The target is a cyclophilin-like domain-containing protein.

Target sequence: MSQDPQKATEVILKVGEKKFKAKFNNSTTAKDVLSKLPYTVNLDQYEFDYCGIIPAPLAFDEADKHNGWTNGDICLADNYFTILYAGEEQSASHTGLIKIGEVEDKNQLSEIKNLGSNIRLTVSSSI

Starting nanobody, numbered sequentially along the chain: QLQLVETGGGLVKPGGSLRLSCVVSGFDVGFYFLAWVRQAPGKELEWVSSIFSNNGFIYYEDSVKGRFTISTDNAKNTLYLQMSSLKPEDTAVYYCAREAKFGDGYDYWGQGTQVTVSS

Backbone model:
Amino acid sequence: MSQDPQKATEVILKVGEKKFKAKFNNSTTAKDVLSKLPYTVNLDQYEFDYCGIIPAPLAFDEADKHNGWTNGDICLADNYFTILYAGEEQSASHTGLIKIGEVEDKNQLSEIKNLGSNIRLTVSSSI
Amino acid sequence: QLQLVETGGGLVKPGGSLRLSCVVSGFDVGFYFLAWVRQAPGKELEWVSSIFSNNGFIYYEDSVKGRFTISTDNAKNTLYLQMSSLKPEDTAVYYCAREAKFGDGYDYWGQGTQVTVSS
């Protein structure tokens, strides 16, 4: 399978009036989400991420599973969609993560952390 | 290292009150579902109440609604269960626990504190 990073797709993460640029990779899961834009998920704020159950199963490849994250990563973890804004230093023990994208501007992670305790996230095309 | 430590159990007469405390270290109580779970002698574990204080979610098992109040003090990183109108059927070991983020169940437990409601 080709691992062509230039195939990354820019998307917009929308929460109310706020918008953040992100880029999605070529993973099976990322492609599935992109085929369903605009994609909406409700997320609860945990210590290191916004995390919520996906509304329907997403396709995935077992070979894409890995341990840990880098802050800014957008992942599928089991049936949970997650945006990971902190905690990368202690993330190695977290298994089964599939990275589907990342927030483009890492300086925005503090703003993302402050979006609220429960958010409705819409992933949309970057027209 | 994550640790949960319960205190506040004891012997109380029916109709009485107790407040249980659970002091947490190693994670921020505000950002996880925390629960009180109890076990009467010879019985299965029974969920009592859960709180996710950052999101404002609070849930109670039906038999304790109106009598028990779950809360947190985030500055002290502490979970509470205020129990009132206690009945003999409330007699149990009470545990605080952190609910697993993925799947069902609990990933960290305290040691438990005994509550005995008896004449």

All structures and binding effects here are computed predictions, not experimental measurements.

## Mutant 1: F57N

The binder's F57, in CDR2, grazes target D44. How would you characterise the impact of F57N on the bound state?

Prediction: The bound state is essentially unaltered. N57 makes no lasting contact, while binder F52 settles against D44. The phenyl ring apparently contributes little. The starting design remains the parent sequence.

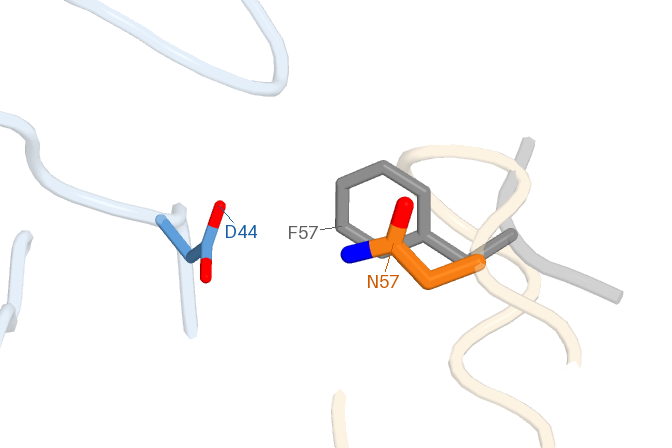
F57N beside target D44, with the old side chain gray, the new one orange and the target blue. Only one of the repeated predictions is pictured each time, with dashes for its possible hydrogen bonds; the text follows the consensus of the predictions, so the two can differ.

## Mutant 2: K101I

K101, in CDR3, rests against target Y46 and C51 and forms a salt bridge with D49. K101I: keep or toss, binding-wise?

Prediction: Toss; modelled binding worsens sharply. No reliable pose emerges, plausibly because isoleucine cannot pair with the charge of D49.

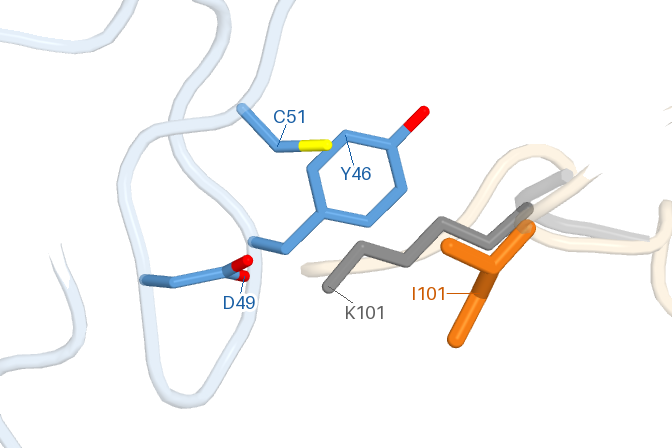
K101I overlaid on the parent pose, with target Y46, D49 and C51.

## Mutant 3: F52R/K101R

F52, in CDR2, leans on target Y46, as does the salt-bridging K101. Might F52R/K101R be expected to bind more poorly?

Prediction: Yes, far poorer binding is expected, with no dependable placement. Losing aromatic packing at 52 may be responsible, but this mutant cannot separate the edits.

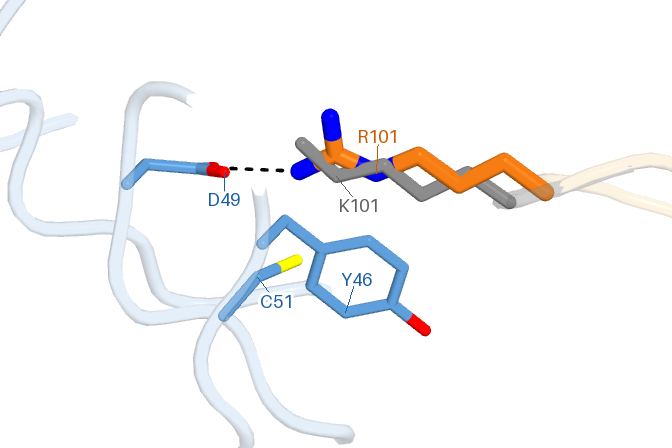
K101R near target Y46, D49 and C51.

## Mutant 4: F33W/K101R

F33, in CDR1, only brushes target Y46, while K101 meets Y46, C51 and D49. So, F33W/K101R: good idea or bad idea for binding?

Prediction: Good idea, computed affinity rises, and this becomes the parent sequence. W33 packs against Y46 and hydrogen-bonds to it; R101 keeps Y46 and the salt bridge but loses C51. Binder F52 gains target D44, and binder N55 gains a hydrogen bond to target S117 as binder N54 loses one. The larger indole may help, though neither edit is tested alone.

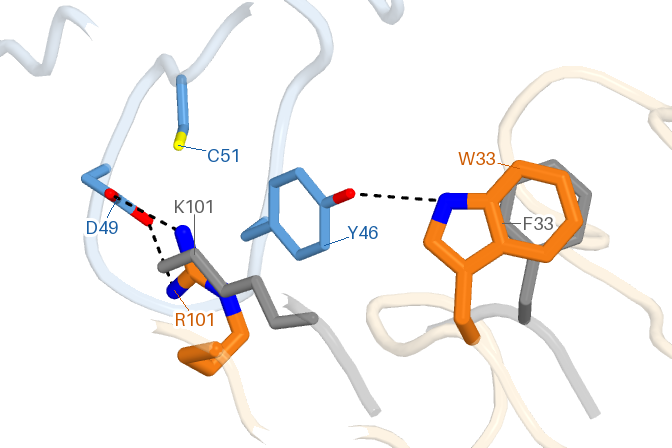
F33W/K101R with target Y46, D49 and C51.

## Mutant 5: N54Y

N54, in CDR2, hydrogen-bonds to the backbone of target Q45. Does N54Y leave affinity intact?

Prediction: No, predicted affinity drops steeply, and the binder's position becomes uncertain. A bulky ring probably cannot fit where the small amide reaches the backbone.

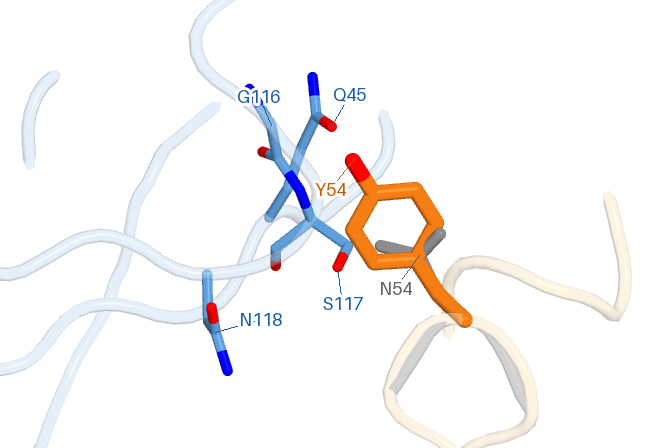
N54Y overlaid on the parent pose, near target Q45, S117 and N118.

## Mutant 6: R101I

The binder's R101 lies against target Y46 and pairs with D49. If the binder carried R101I, would binding get stronger?

Prediction: No, it is expected to weaken greatly instead. Isoleucine again yields no convincing complex, suggesting that the positive charge matters.

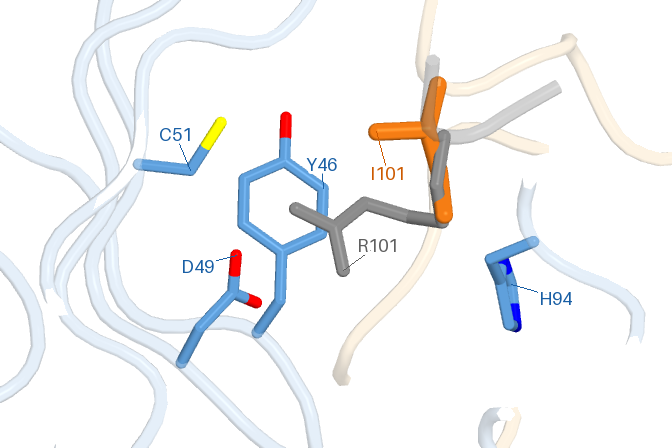
R101I overlaid on the parent pose, with target Y46, D49, C51 and H94.

## Mutant 7: N55T

N55, in CDR2, touches and hydrogen-bonds to both target D44 and S117. What does N55T do to the bound state?

Prediction: The modelled bound state is destabilised. Without a trustworthy pose, the cause is unclear; threonine may fit this spot poorly.

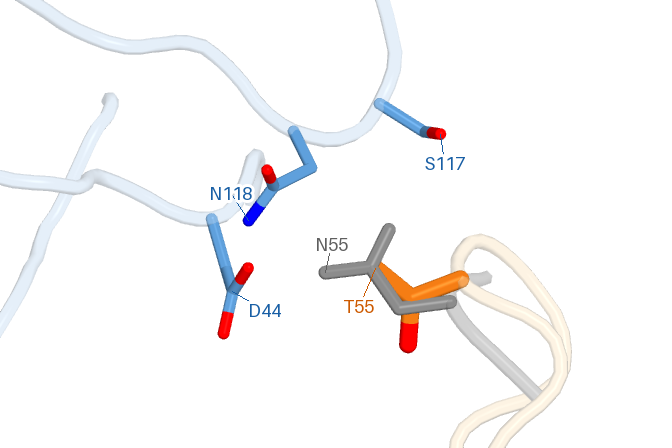
N55T beside target D44, S117 and N118.

## Mutant 8: F27P

F27, in CDR1, makes only glancing contact with target E47. F27P: keep or toss?

Prediction: Toss; computed binding is much worse, with no clear docking arrangement. So faint a contact hardly explains this. Proline may instead distort the loop.

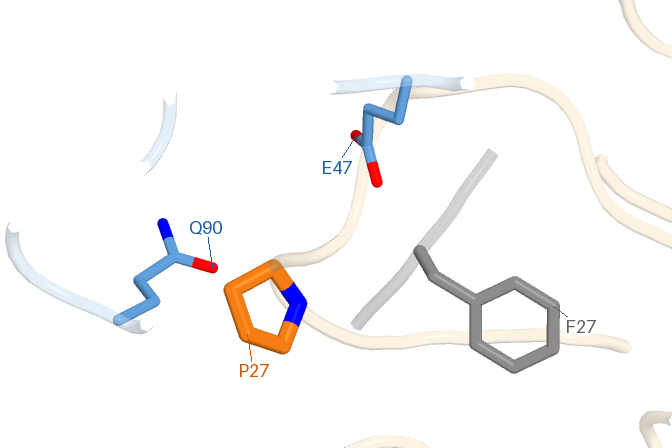
F27P overlaid on the parent pose, near target E47 and Q90.

## Mutant 9: F57Y

The binder's F57 still just skims target D44. Might the F57Y variant bind more poorly?

Prediction: No; it is expected to bind better, and Y57 joins the parent sequence. It packs against D44 and hydrogen-bonds to it. The added hydroxyl likely reaches a carboxylate that phenylalanine cannot bond with and asparagine is too short to meet.

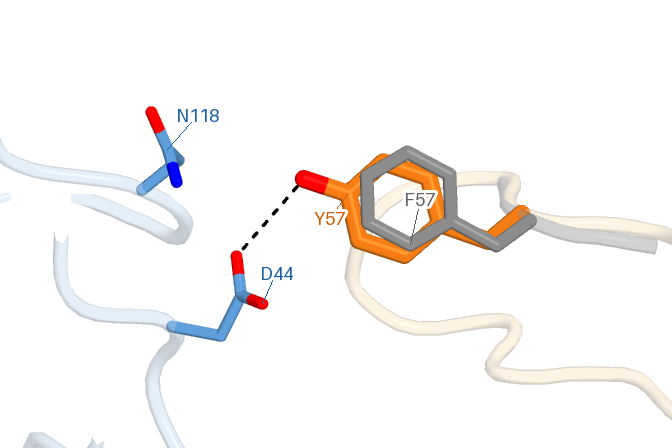
F57Y with target D44 and N118.

## Mutant 10: R101F

The binder's R101 retains its contacts with target Y46 and D49. R101F: good idea or bad idea?

Prediction: Bad idea; predicted binding drops heavily. F101 lies against target W69 and H94 instead, and binder F102 picks up target C51, T82 and L97. The extra packing seemingly cannot repay the lost salt bridge and Y46 contact.

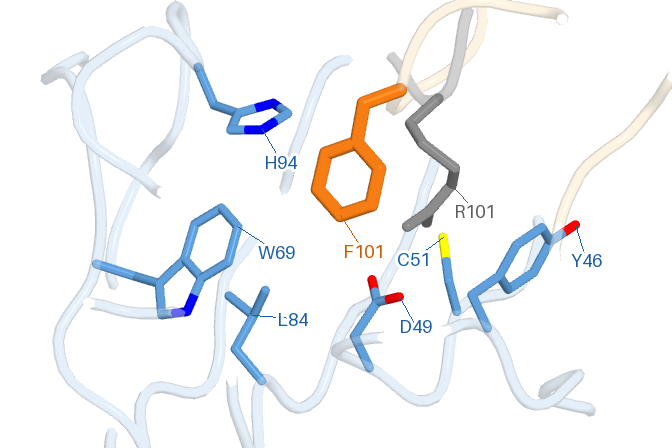
R101F among target Y46, D49, W69 and H94.

## Mutant 11: N55V

The binder's N55 hydrogen-bonds to target D44 and S117. Does N55V leave affinity unchanged?

Prediction: No, modelled affinity actually increases, and V55 is carried forward. Valine gives up those bonds and simply rests against D44, so they appear dispensable. The contacts do not explain why similarly shaped threonine fares worse, though that edit is made in a parent sequence lacking Y57.

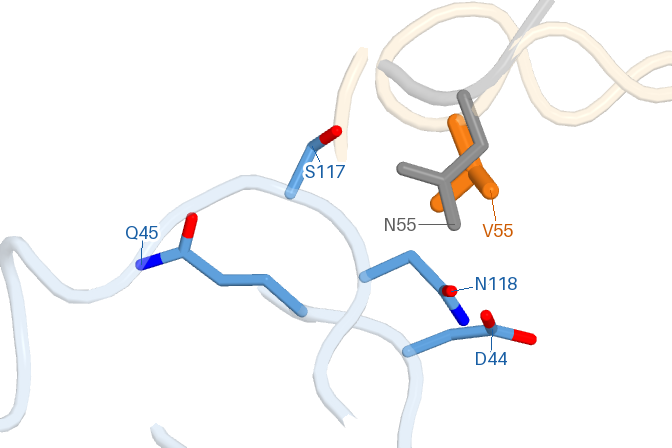
N55V near target D44, Q45 and S117.

## Mutant 12: R101F

With V55 in place, binder R101 still engages target Y46 and D49. If this binder carried R101F, would binding get stronger?

Prediction: No, it is predicted to weaken severely, this time without a credible pose. The missing charge is again the likely cause.

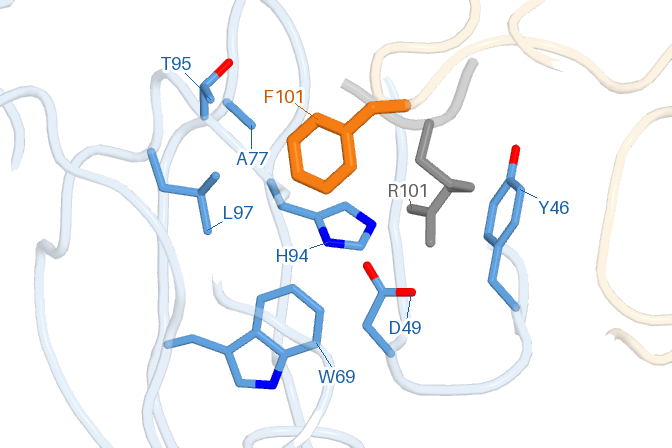
R101F overlaid on the parent pose, with target Y46, D49, W69 and H94.

## Mutant 13: Y32D/F102N

Y32, in CDR1, touches and hydrogen-bonds to target E47; F102, in CDR3, sits against target A77 and H94. How does Y32D/F102N affect the bound state?

Prediction: The computed bound state is strongly destabilised, and its geometry is uncertain. Aspartate may repel E47, and asparagine may forfeit hydrophobic packing; either or both could be responsible.

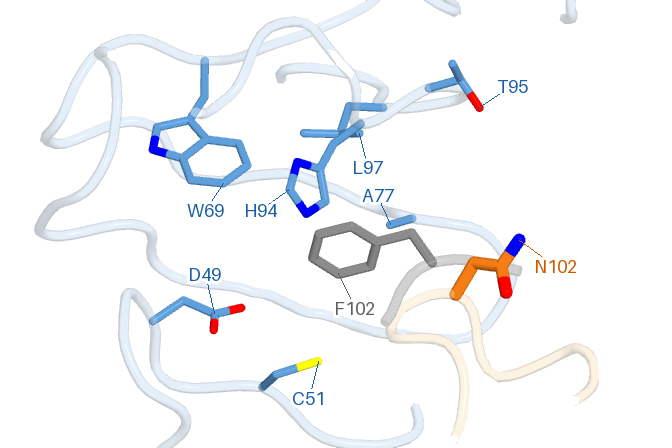
F102N overlaid on the parent pose, near target C51, A77 and H94.

## Mutant 14: G103R

G103, in CDR3, has no persistent contact with the target. G103R: keep or toss?

Prediction: Keep; modelled binding improves, and R103 enters the parent sequence. It makes no lasting contact either, but neighbouring F102 gains target C51 and T82. The benefit may be indirect, with the loop better positioned once flexible glycine is replaced.

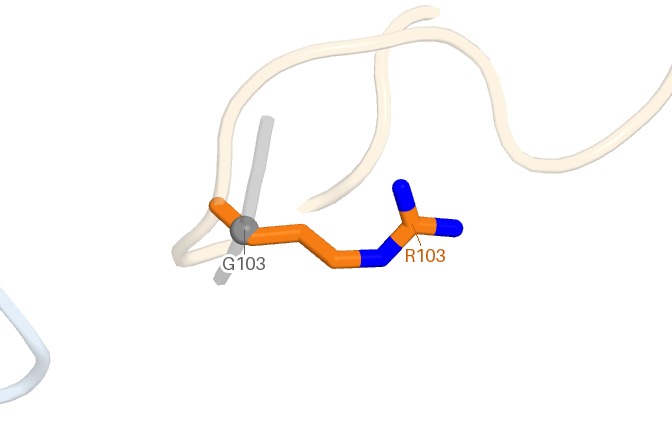
G103R, with no target residue close enough to draw.

## Mutant 15: W33L/R101Y

Binder W33 and R101 both press against target Y46; W33 also hydrogen-bonds to it, and R101 pairs with target D49. Might W33L/R101Y bind more poorly?

Prediction: Yes, much poorer binding is expected. L33 loses hold of the target, and binder N54 loses its bond to target Q45. Y101 touches target Y46 and H94 and hydrogen-bonds to D49 and the E47 and F48 backbone. These gains apparently cannot replace the indole and salt bridge, though each edit's share is unknown.

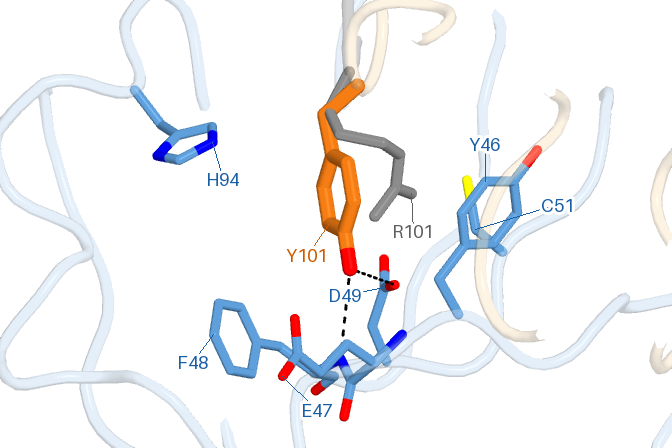
R101Y among target Y46, E47, F48, D49 and H94.

## What does this target want?

The best design is mutant 14, carrying F33W/N55V/F57Y/K101R/G103R, and it is predicted to bind far better than the start.

Its sequence: QLQLVETGGGLVKPGGSLRLSCVVSGFDVGFYWLAWVRQAPGKELEWVSSIFSNVGYIYYEDSVKGRFTISTDNAKNTLYLQMSSLKPEDTAVYYCAREARFRDGYDYWGQGTQVTVSS

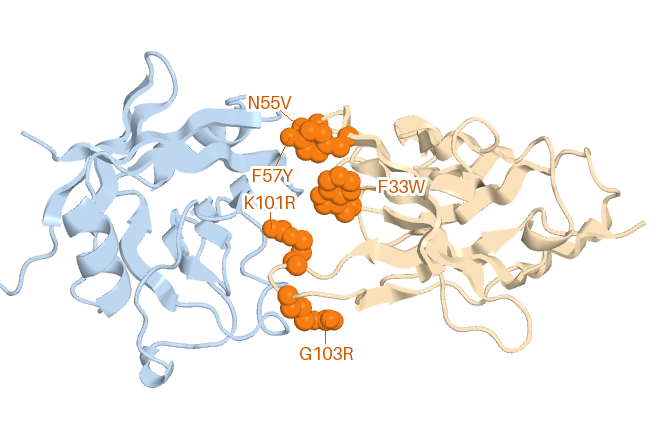
The final complex, target pale blue and binder pale orange, with side chains that differ from the start as orange spheres.

The predictions favour a binder that grips the target's stretch from D44 to D49. Binder position 101 wants a long, positive side chain to pair with target D49. Aromatics at binder positions 31, 32, 33 and 52 cover target Q45, Y46 and E47, with tryptophan at 33 favoured alongside arginine at 101.

In CDR2, the predictions favour a small amide at 54 for the target backbone, and valine at 55 and tyrosine at 57 against target D44. In CDR3, F102 covers target C51, A77, T82 and H94, perhaps helped by arginine at binder position 103.

They disfavour uncharged replacements at 101, tyrosine at 54, threonine at 55 and proline at 27, as well as the paired edits that strip aromatics from 32, 33, 52 or 102.